Side-chain edits to a minibinder against a DUF995 domain

A binder for a site built largely from beta strands has to cover nonpolar side chains while also satisfying the polar groups exposed along the strand edges and adjoining loops. The DUF995 domain-containing protein from Alphaproteobacteria posed this problem to a 64-residue minibinder. All structures and binding effects described here were computed, and none was measured.

Target sequence: MFRTLMITATAVLFSTAAFADPMATRYDNTTVITNAKGEVTKIHYNKDNTFEAMGPQGTMKGTWAITDGTLCLTQTEPAPAADAKPICNPVAEHAVGDKWEMGEGDAKVMIELVAGR

Starting binder sequence: QDELEKEIKNQLWMYLLAIAQASEKQKGNEATKKFIETYAELDKAYDEIQRRKERQKSSSSSSQ

In silico complex, binder last:
């Protein structure tokens, strides 16, 4: 019965104190994803735990959070499905100018952390 | 229906973002492999929808 929700506020400390903030290089810069077809998606991650993604077929907005080195993304615009759940995957620290790739063949994507917005 | 197209596009982008946030060190990770597989399926579905729409649009233009 006592202070059941007070520990909930403390959980913010773990979210904000995760190591050397693996997102820090993303805040004023652009994550650029190019798929195997050459289609480009650009993502802006914001310090207020929001993100915007922009590509040839429109835009998406959402929120992000880190728990124990795992970055979880939640769509907010367009409105998500009624049973929406976060999509979570480990997050890595990158420097501006870094390029990396994931996937193979027709599912191959190239990612770059580019200076500026 | 447009609803299906919107849902596929939204999921496609969410899976793409999940793939992009991982490092090369995690490319063999089970979850990351599943995201890549799902992304590939969604990309194919979305491309089919777009091809259908472009074919109808081009057909109208070609008639004139």

The binder met the target through its first helix, its second helix and the loop between them. Each trial applied one or more edits to the current lead, initially the starting design, and was compared with it. Edits always refer to binder positions.

In trial 1, N10D was predicted to be neutral. The binder's N10, in the first helix, had rested against target M60 and Q75. Aspartate gave up the methionine but formed a hydrogen bond to Q75, apparently an even exchange. Elsewhere, the hydrogen bond from binder Y39 to target N35 disappeared. The edit was not kept.

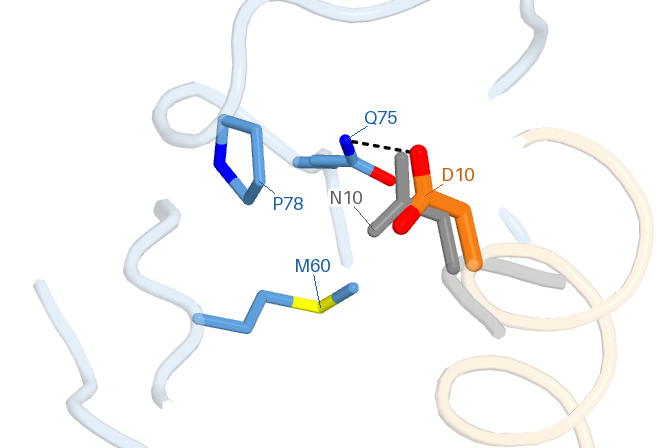
N10D beside target M60, Q75 and P78, with the old side chain in gray, the new one in orange and target residues in blue. Throughout, dashed lines are the polar contacts of just the one model drawn; the text counts only contacts that most of the models share.

Trial 2 combined W13Y+S23R, with a neutral predicted effect. The binder's W13, in the first helix, had lain across target A53, M54, G55, G58, T59 and M60, where the glycines leave the backbone exposed. Tyrosine covered much the same surface and added hydrogen bonds to the backbone of target G55, Q57 and G58. In the binder's loop, arginine leaned on target A92, which serine had only grazed. The added contacts brought no net gain, and neither edit was retained.

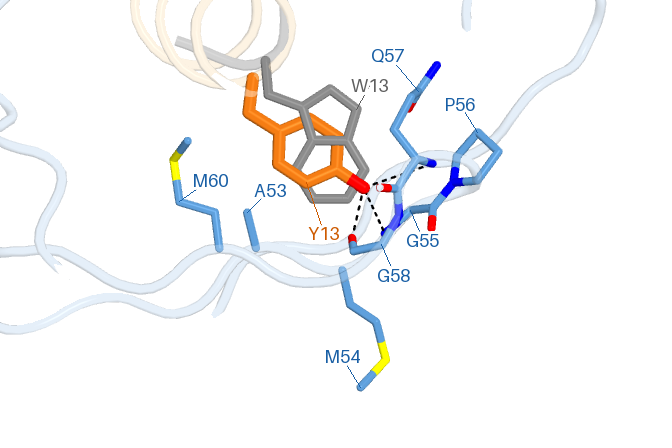
W13Y with target A53, M54, G55, P56, Q57, G58 and M60.

E24D+Q50E, in trial 3, was also predicted to be neutral. Shortening the binder's loop glutamate to aspartate preserved its charge but largely withdrew it from target W100. Binder position 50, in the second helix, made no lasting contact as either residue. The pair was set aside.

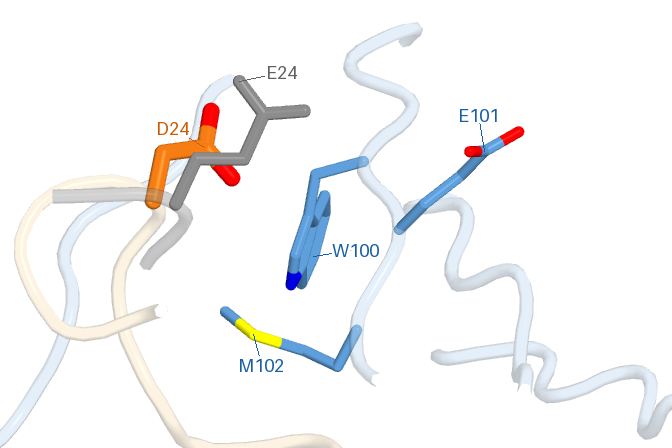
E24D near target W100, E101 and M102.

For D43W in trial 4, the prediction was again neutral. The binder's D43, in the second helix, had formed a salt bridge with target K37 while sitting close to the like charge of target E39. Tryptophan replaced both interactions with packing against target K37 and D106. The lost attraction may have been offset by that packing and by relief of the repulsion. The current lead stood.

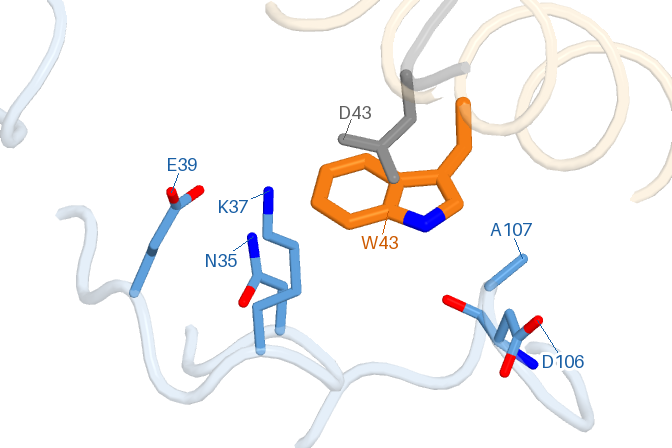
D43W among target N35, K37, E39, D106 and A107.

Trial 5 introduced K27R+Y46L, which was predicted to be neutral. In the binder's loop, arginine lay against target M102 as lysine had, consistent with both having a long aliphatic stem. In the second helix, leucine lost the hydrogen bond and packing that tyrosine had made with target Q57, suggesting that those contacts were dispensable. Neither edit was carried forward.

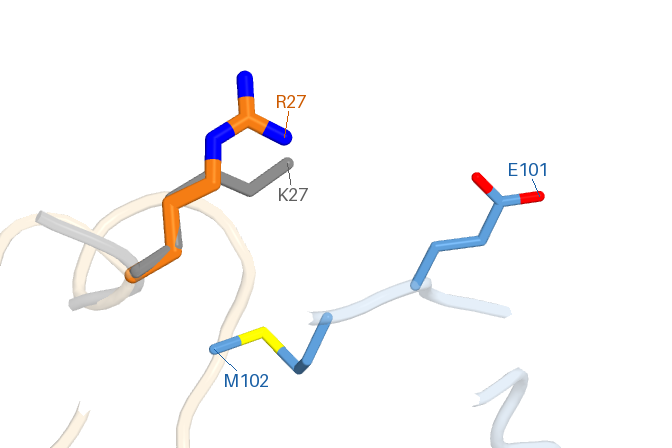
K27R next to target E101 and M102.

Y39E, in trial 6, was predicted to be deleterious and was discarded. The binder's Y39, in the second helix, had packed against target A107 and V109 and hydrogen-bonded to target N35. Glutamate only brushed A107. Because the hydrogen bond had vanished without penalty in trial 1, the likelier cause was the replacement of an aromatic ring by a charge beside this nonpolar patch.

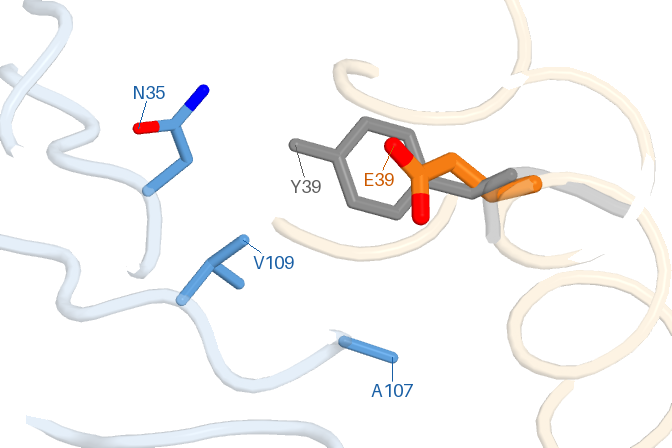
Y39E with target N35, A107 and V109.

A neutral effect was predicted for S23D+Q50N in trial 7. With aspartate at position 23, the binder's loop touched target A92 and made a backbone-to-backbone hydrogen bond with target P90, but binder Q21 and A22 lost hydrogen bonds to target N89 and W100, respectively. Binder position 50 remained out of steady contact. The loop appeared to have traded one set of interactions for another, and the edits were dropped.

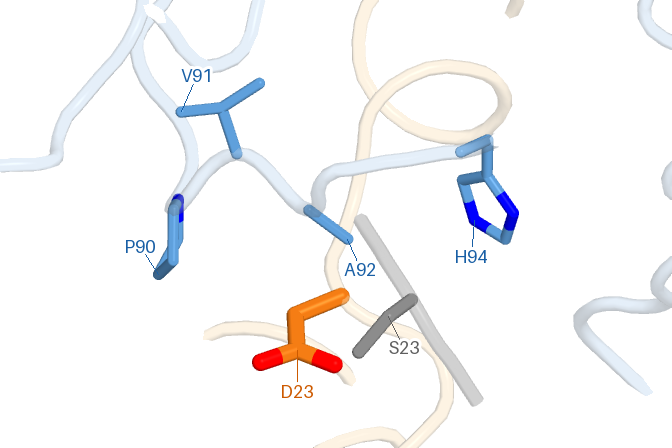
S23D alongside target P90, V91, A92 and H94.

In trial 8, W13N+K27R was predicted to be neutral. Of the broad target surface covered by the tryptophan, the much smaller asparagine reached only M60, while arginine again lay on target M102. The contacts did not explain why so much packing could be lost without a predicted cost. The current lead was unchanged.

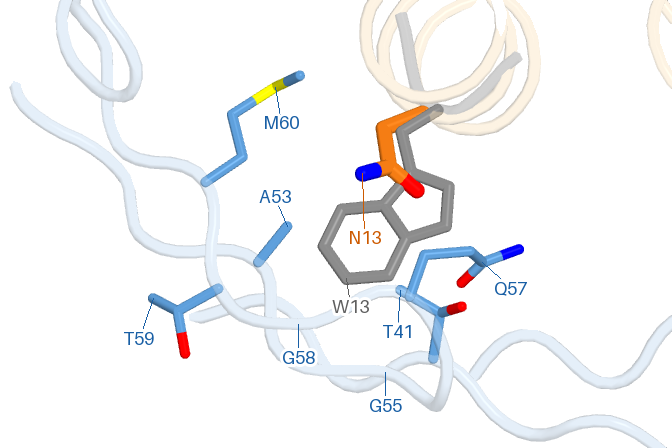
W13N with target T41, A53, G55, Q57, G58, T59 and M60.

Trial 9 tested W13D+K27R, and this too was predicted to be neutral. Aspartate, like asparagine, touched only target M60, and arginine kept its contact with target M102. At least alongside K27R, binder position 13 thus tolerated a small side chain even when it was charged. Neither edit was adopted.

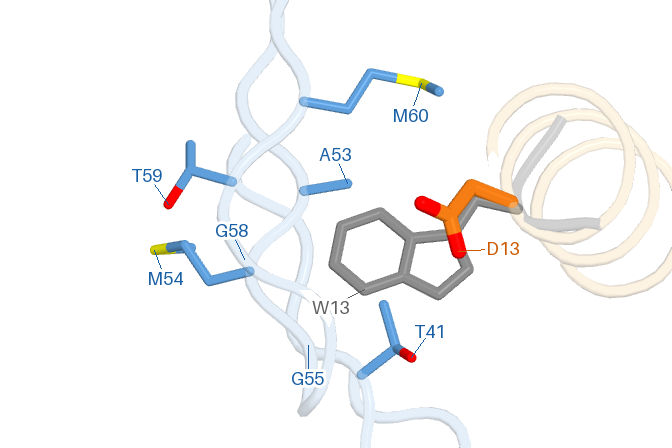
W13D with target T41, A53, M54, G55, G58, T59 and M60.

The predicted effect of F35Y in trial 10 was neutral. The binder's F35, in the second helix, had lain along target I87, C88 and N89. Tyrosine preserved that packing and added a hydrogen bond to the C88 backbone. Meanwhile, binder Q21 exchanged its hydrogen bonds to target L71 and N89 for one to target Y45. These changes may have balanced, and the edit was not kept.

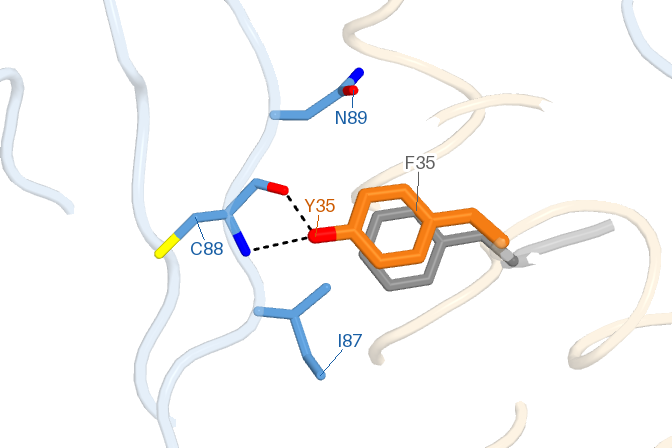
F35Y along target I87, C88 and N89.

Trial 11 made the edit I19W, which was predicted to be deleterious. The binder's I19, late in the first helix, had touched target M102, and tryptophan extended this contact to target G103. However, binder A18 and Q21 lost their hydrogen bonds to target N89, and Q21 also lost its bond to target L71. The bulky ring may have shifted the end of the helix, although the contacts alone did not establish the cause. Isoleucine was retained.

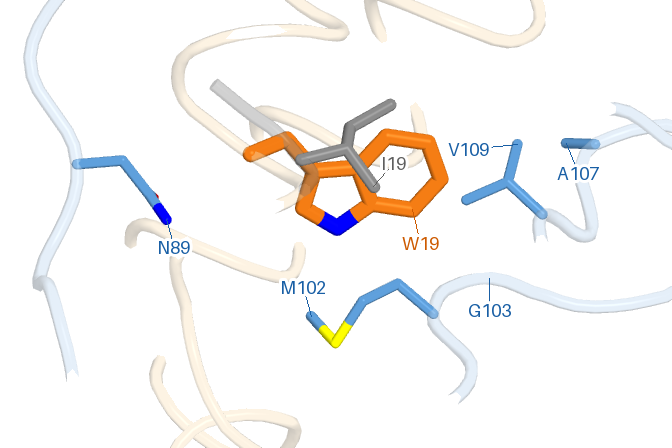
I19W among target N89, M102, G103, A107 and V109.

Q21K was predicted to be deleterious in trial 12. The binder's Q21, at the end of the first helix, had hydrogen-bonded to the backbone of target L71 and N89 and paired its own backbone with that of target A92. Lysine still bonded to L71 and N89 and packed against target L71 and L73, but the A92 pairing was gone. It also brought a positive charge near target R26, a plausible source of repulsion. The edit was rejected.

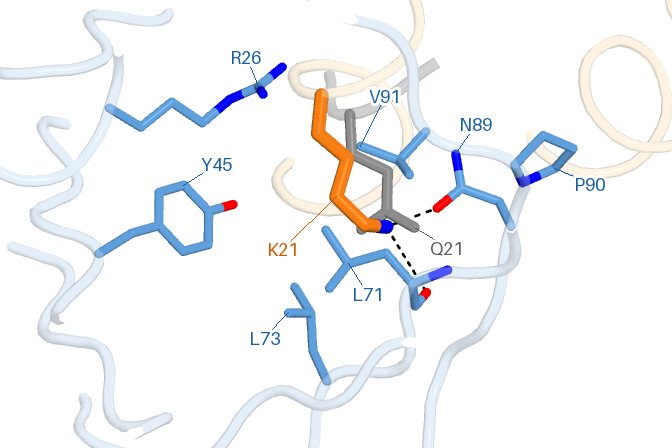
Q21K with target R26, Y45, L71, L73, N89, P90 and V91.

In trial 13, F35N was predicted to be beneficial. Asparagine surrendered the ring's packing along target I87, C88 and N89 and instead hydrogen-bonded to both the C88 backbone and N89. Since tyrosine had also reached the C88 backbone without benefit, the advantage probably came from the additional bond to N89 or from a compact amide fitting this strand better than a ring. Elsewhere, binder A22 gained a backbone hydrogen bond to target H94, while binder A18 lost its bond to target N89. This design became the current lead.

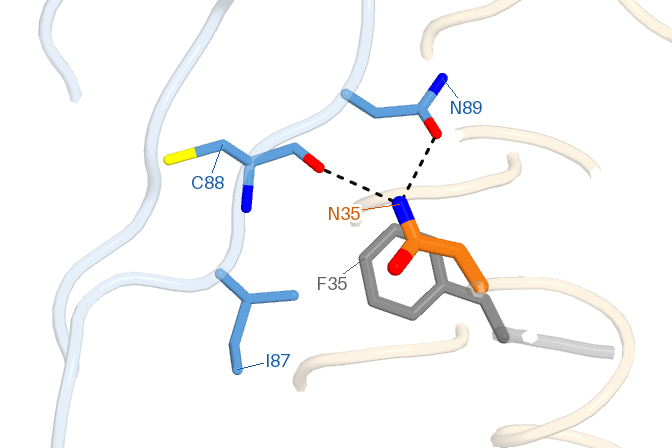
F35N along target I87, C88 and N89.

Added to that design in trial 14, A31Q was predicted to be neutral. The binder's A31, in the second helix, had scarcely reached target N89 and P90. The longer glutamine rested on P90, but its amide found no hydrogen-bond partner on the target, which may explain the lack of gain. The edit was not retained.

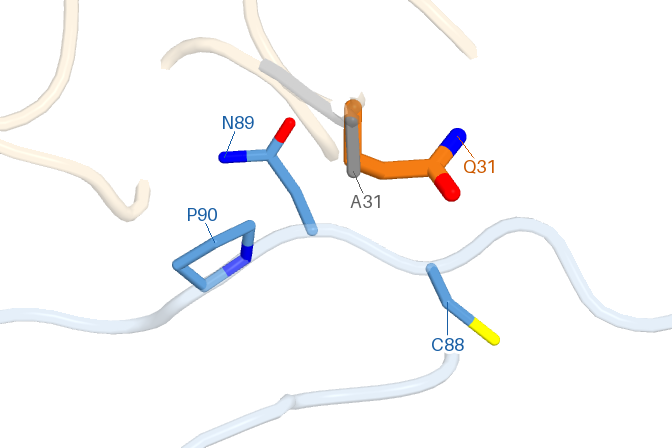
A31Q near target C88, N89 and P90.

A beneficial effect was predicted for L17F in trial 15. In the current lead, binder L17 projected from the first helix onto target I43, F51, A53 and L73. Phenylalanine kept the contacts with I43, F51 and A53 and reached target T41 in place of L73. Binder W13 also came to touch target T41, and binder I19 regained a contact with target M102 that had lapsed with F35N. The larger, flat side chain probably filled this mostly nonpolar face of the sheet more completely. L17F joined F35N in the current lead.

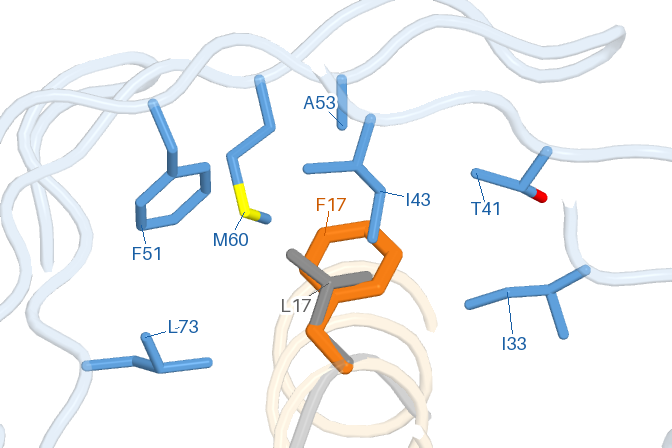
L17F among target I33, T41, I43, F51, A53, M60 and L73.

Trial 16 paired Q21E+T32V and was predicted to be beneficial. Binder Q21 had by then settled into hydrogen bonds with target R26 and Y45. Glutamate formed a salt bridge with R26 and a hydrogen bond to target T31, while keeping the packing against target Y45 and L71 and the backbone pairing with target A92. In the second helix, valine exchanged threonine's hydrogen bond to target N89 for nonpolar contact with target P90, and binder A18 recovered its backbone bond to N89. Charge complementarity with R26 would fit both this result and the penalty for lysine, but neither edit was tested alone, so the credit could not be assigned. Both were kept.

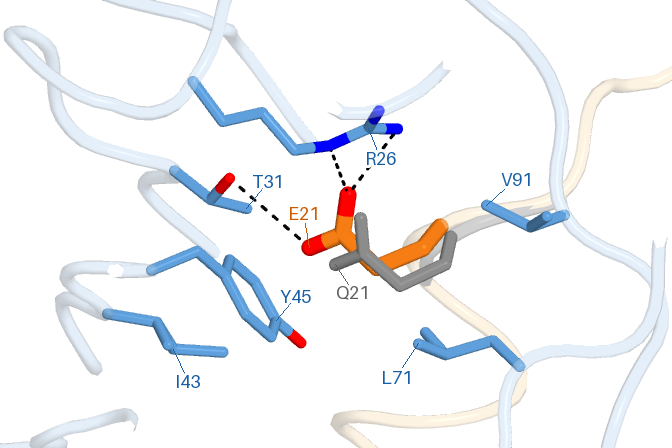
Q21E with target R26, T31, I43, Y45, L71 and V91.

The best design overall carried L17F+Q21E+T32V+F35N. It was predicted to be far better than the starting design, and its interface was modelled with confidence.

Final binder sequence: QDELEKEIKNQLWMYLFAIAEASEKQKGNEAVKKNIETYAELDKAYDEIQRRKERQKSSSSSSQ

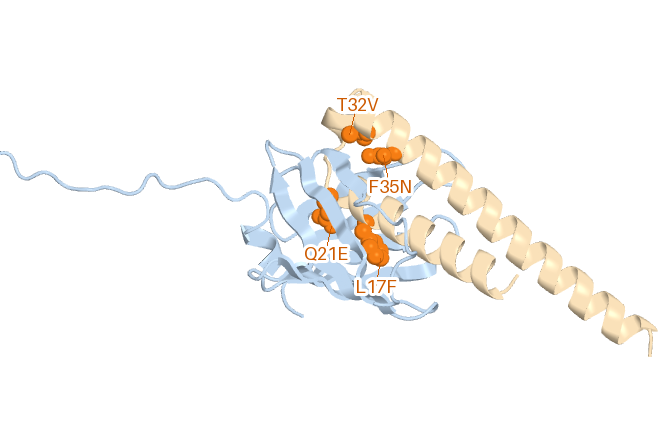
The final complex, with the target in pale blue, the binder in pale orange and the side chains that differ from the start as orange spheres.

Taken together, the predictions favored nonpolar packing on the face of the target's sheet and well-matched polar groups around it. Binder position 17 preferred phenylalanine to leucine over target I43, F51 and A53. It was flanked by binder M14 on target M60, L73 and I87, and by binder L16 and A20 on target I33, none of which was varied. Binder position 35 favored a small amide able to hydrogen-bond with target C88 and N89 over an aromatic ring. Glutamate at binder position 21, facing target R26, was favored in combination with valine at position 32 against target P90. Binder position 39 was better served by tyrosine over target A107 and V109 than by glutamate.

The edits tried at binder positions 10, 13, 23, 24, 27, 31, 43, 46 and 50 made little predicted difference, even when they added or removed contacts. The predictions argued against a positive charge at binder position 21, a side chain as bulky as tryptophan at position 19 and an acidic replacement for the ring at position 39.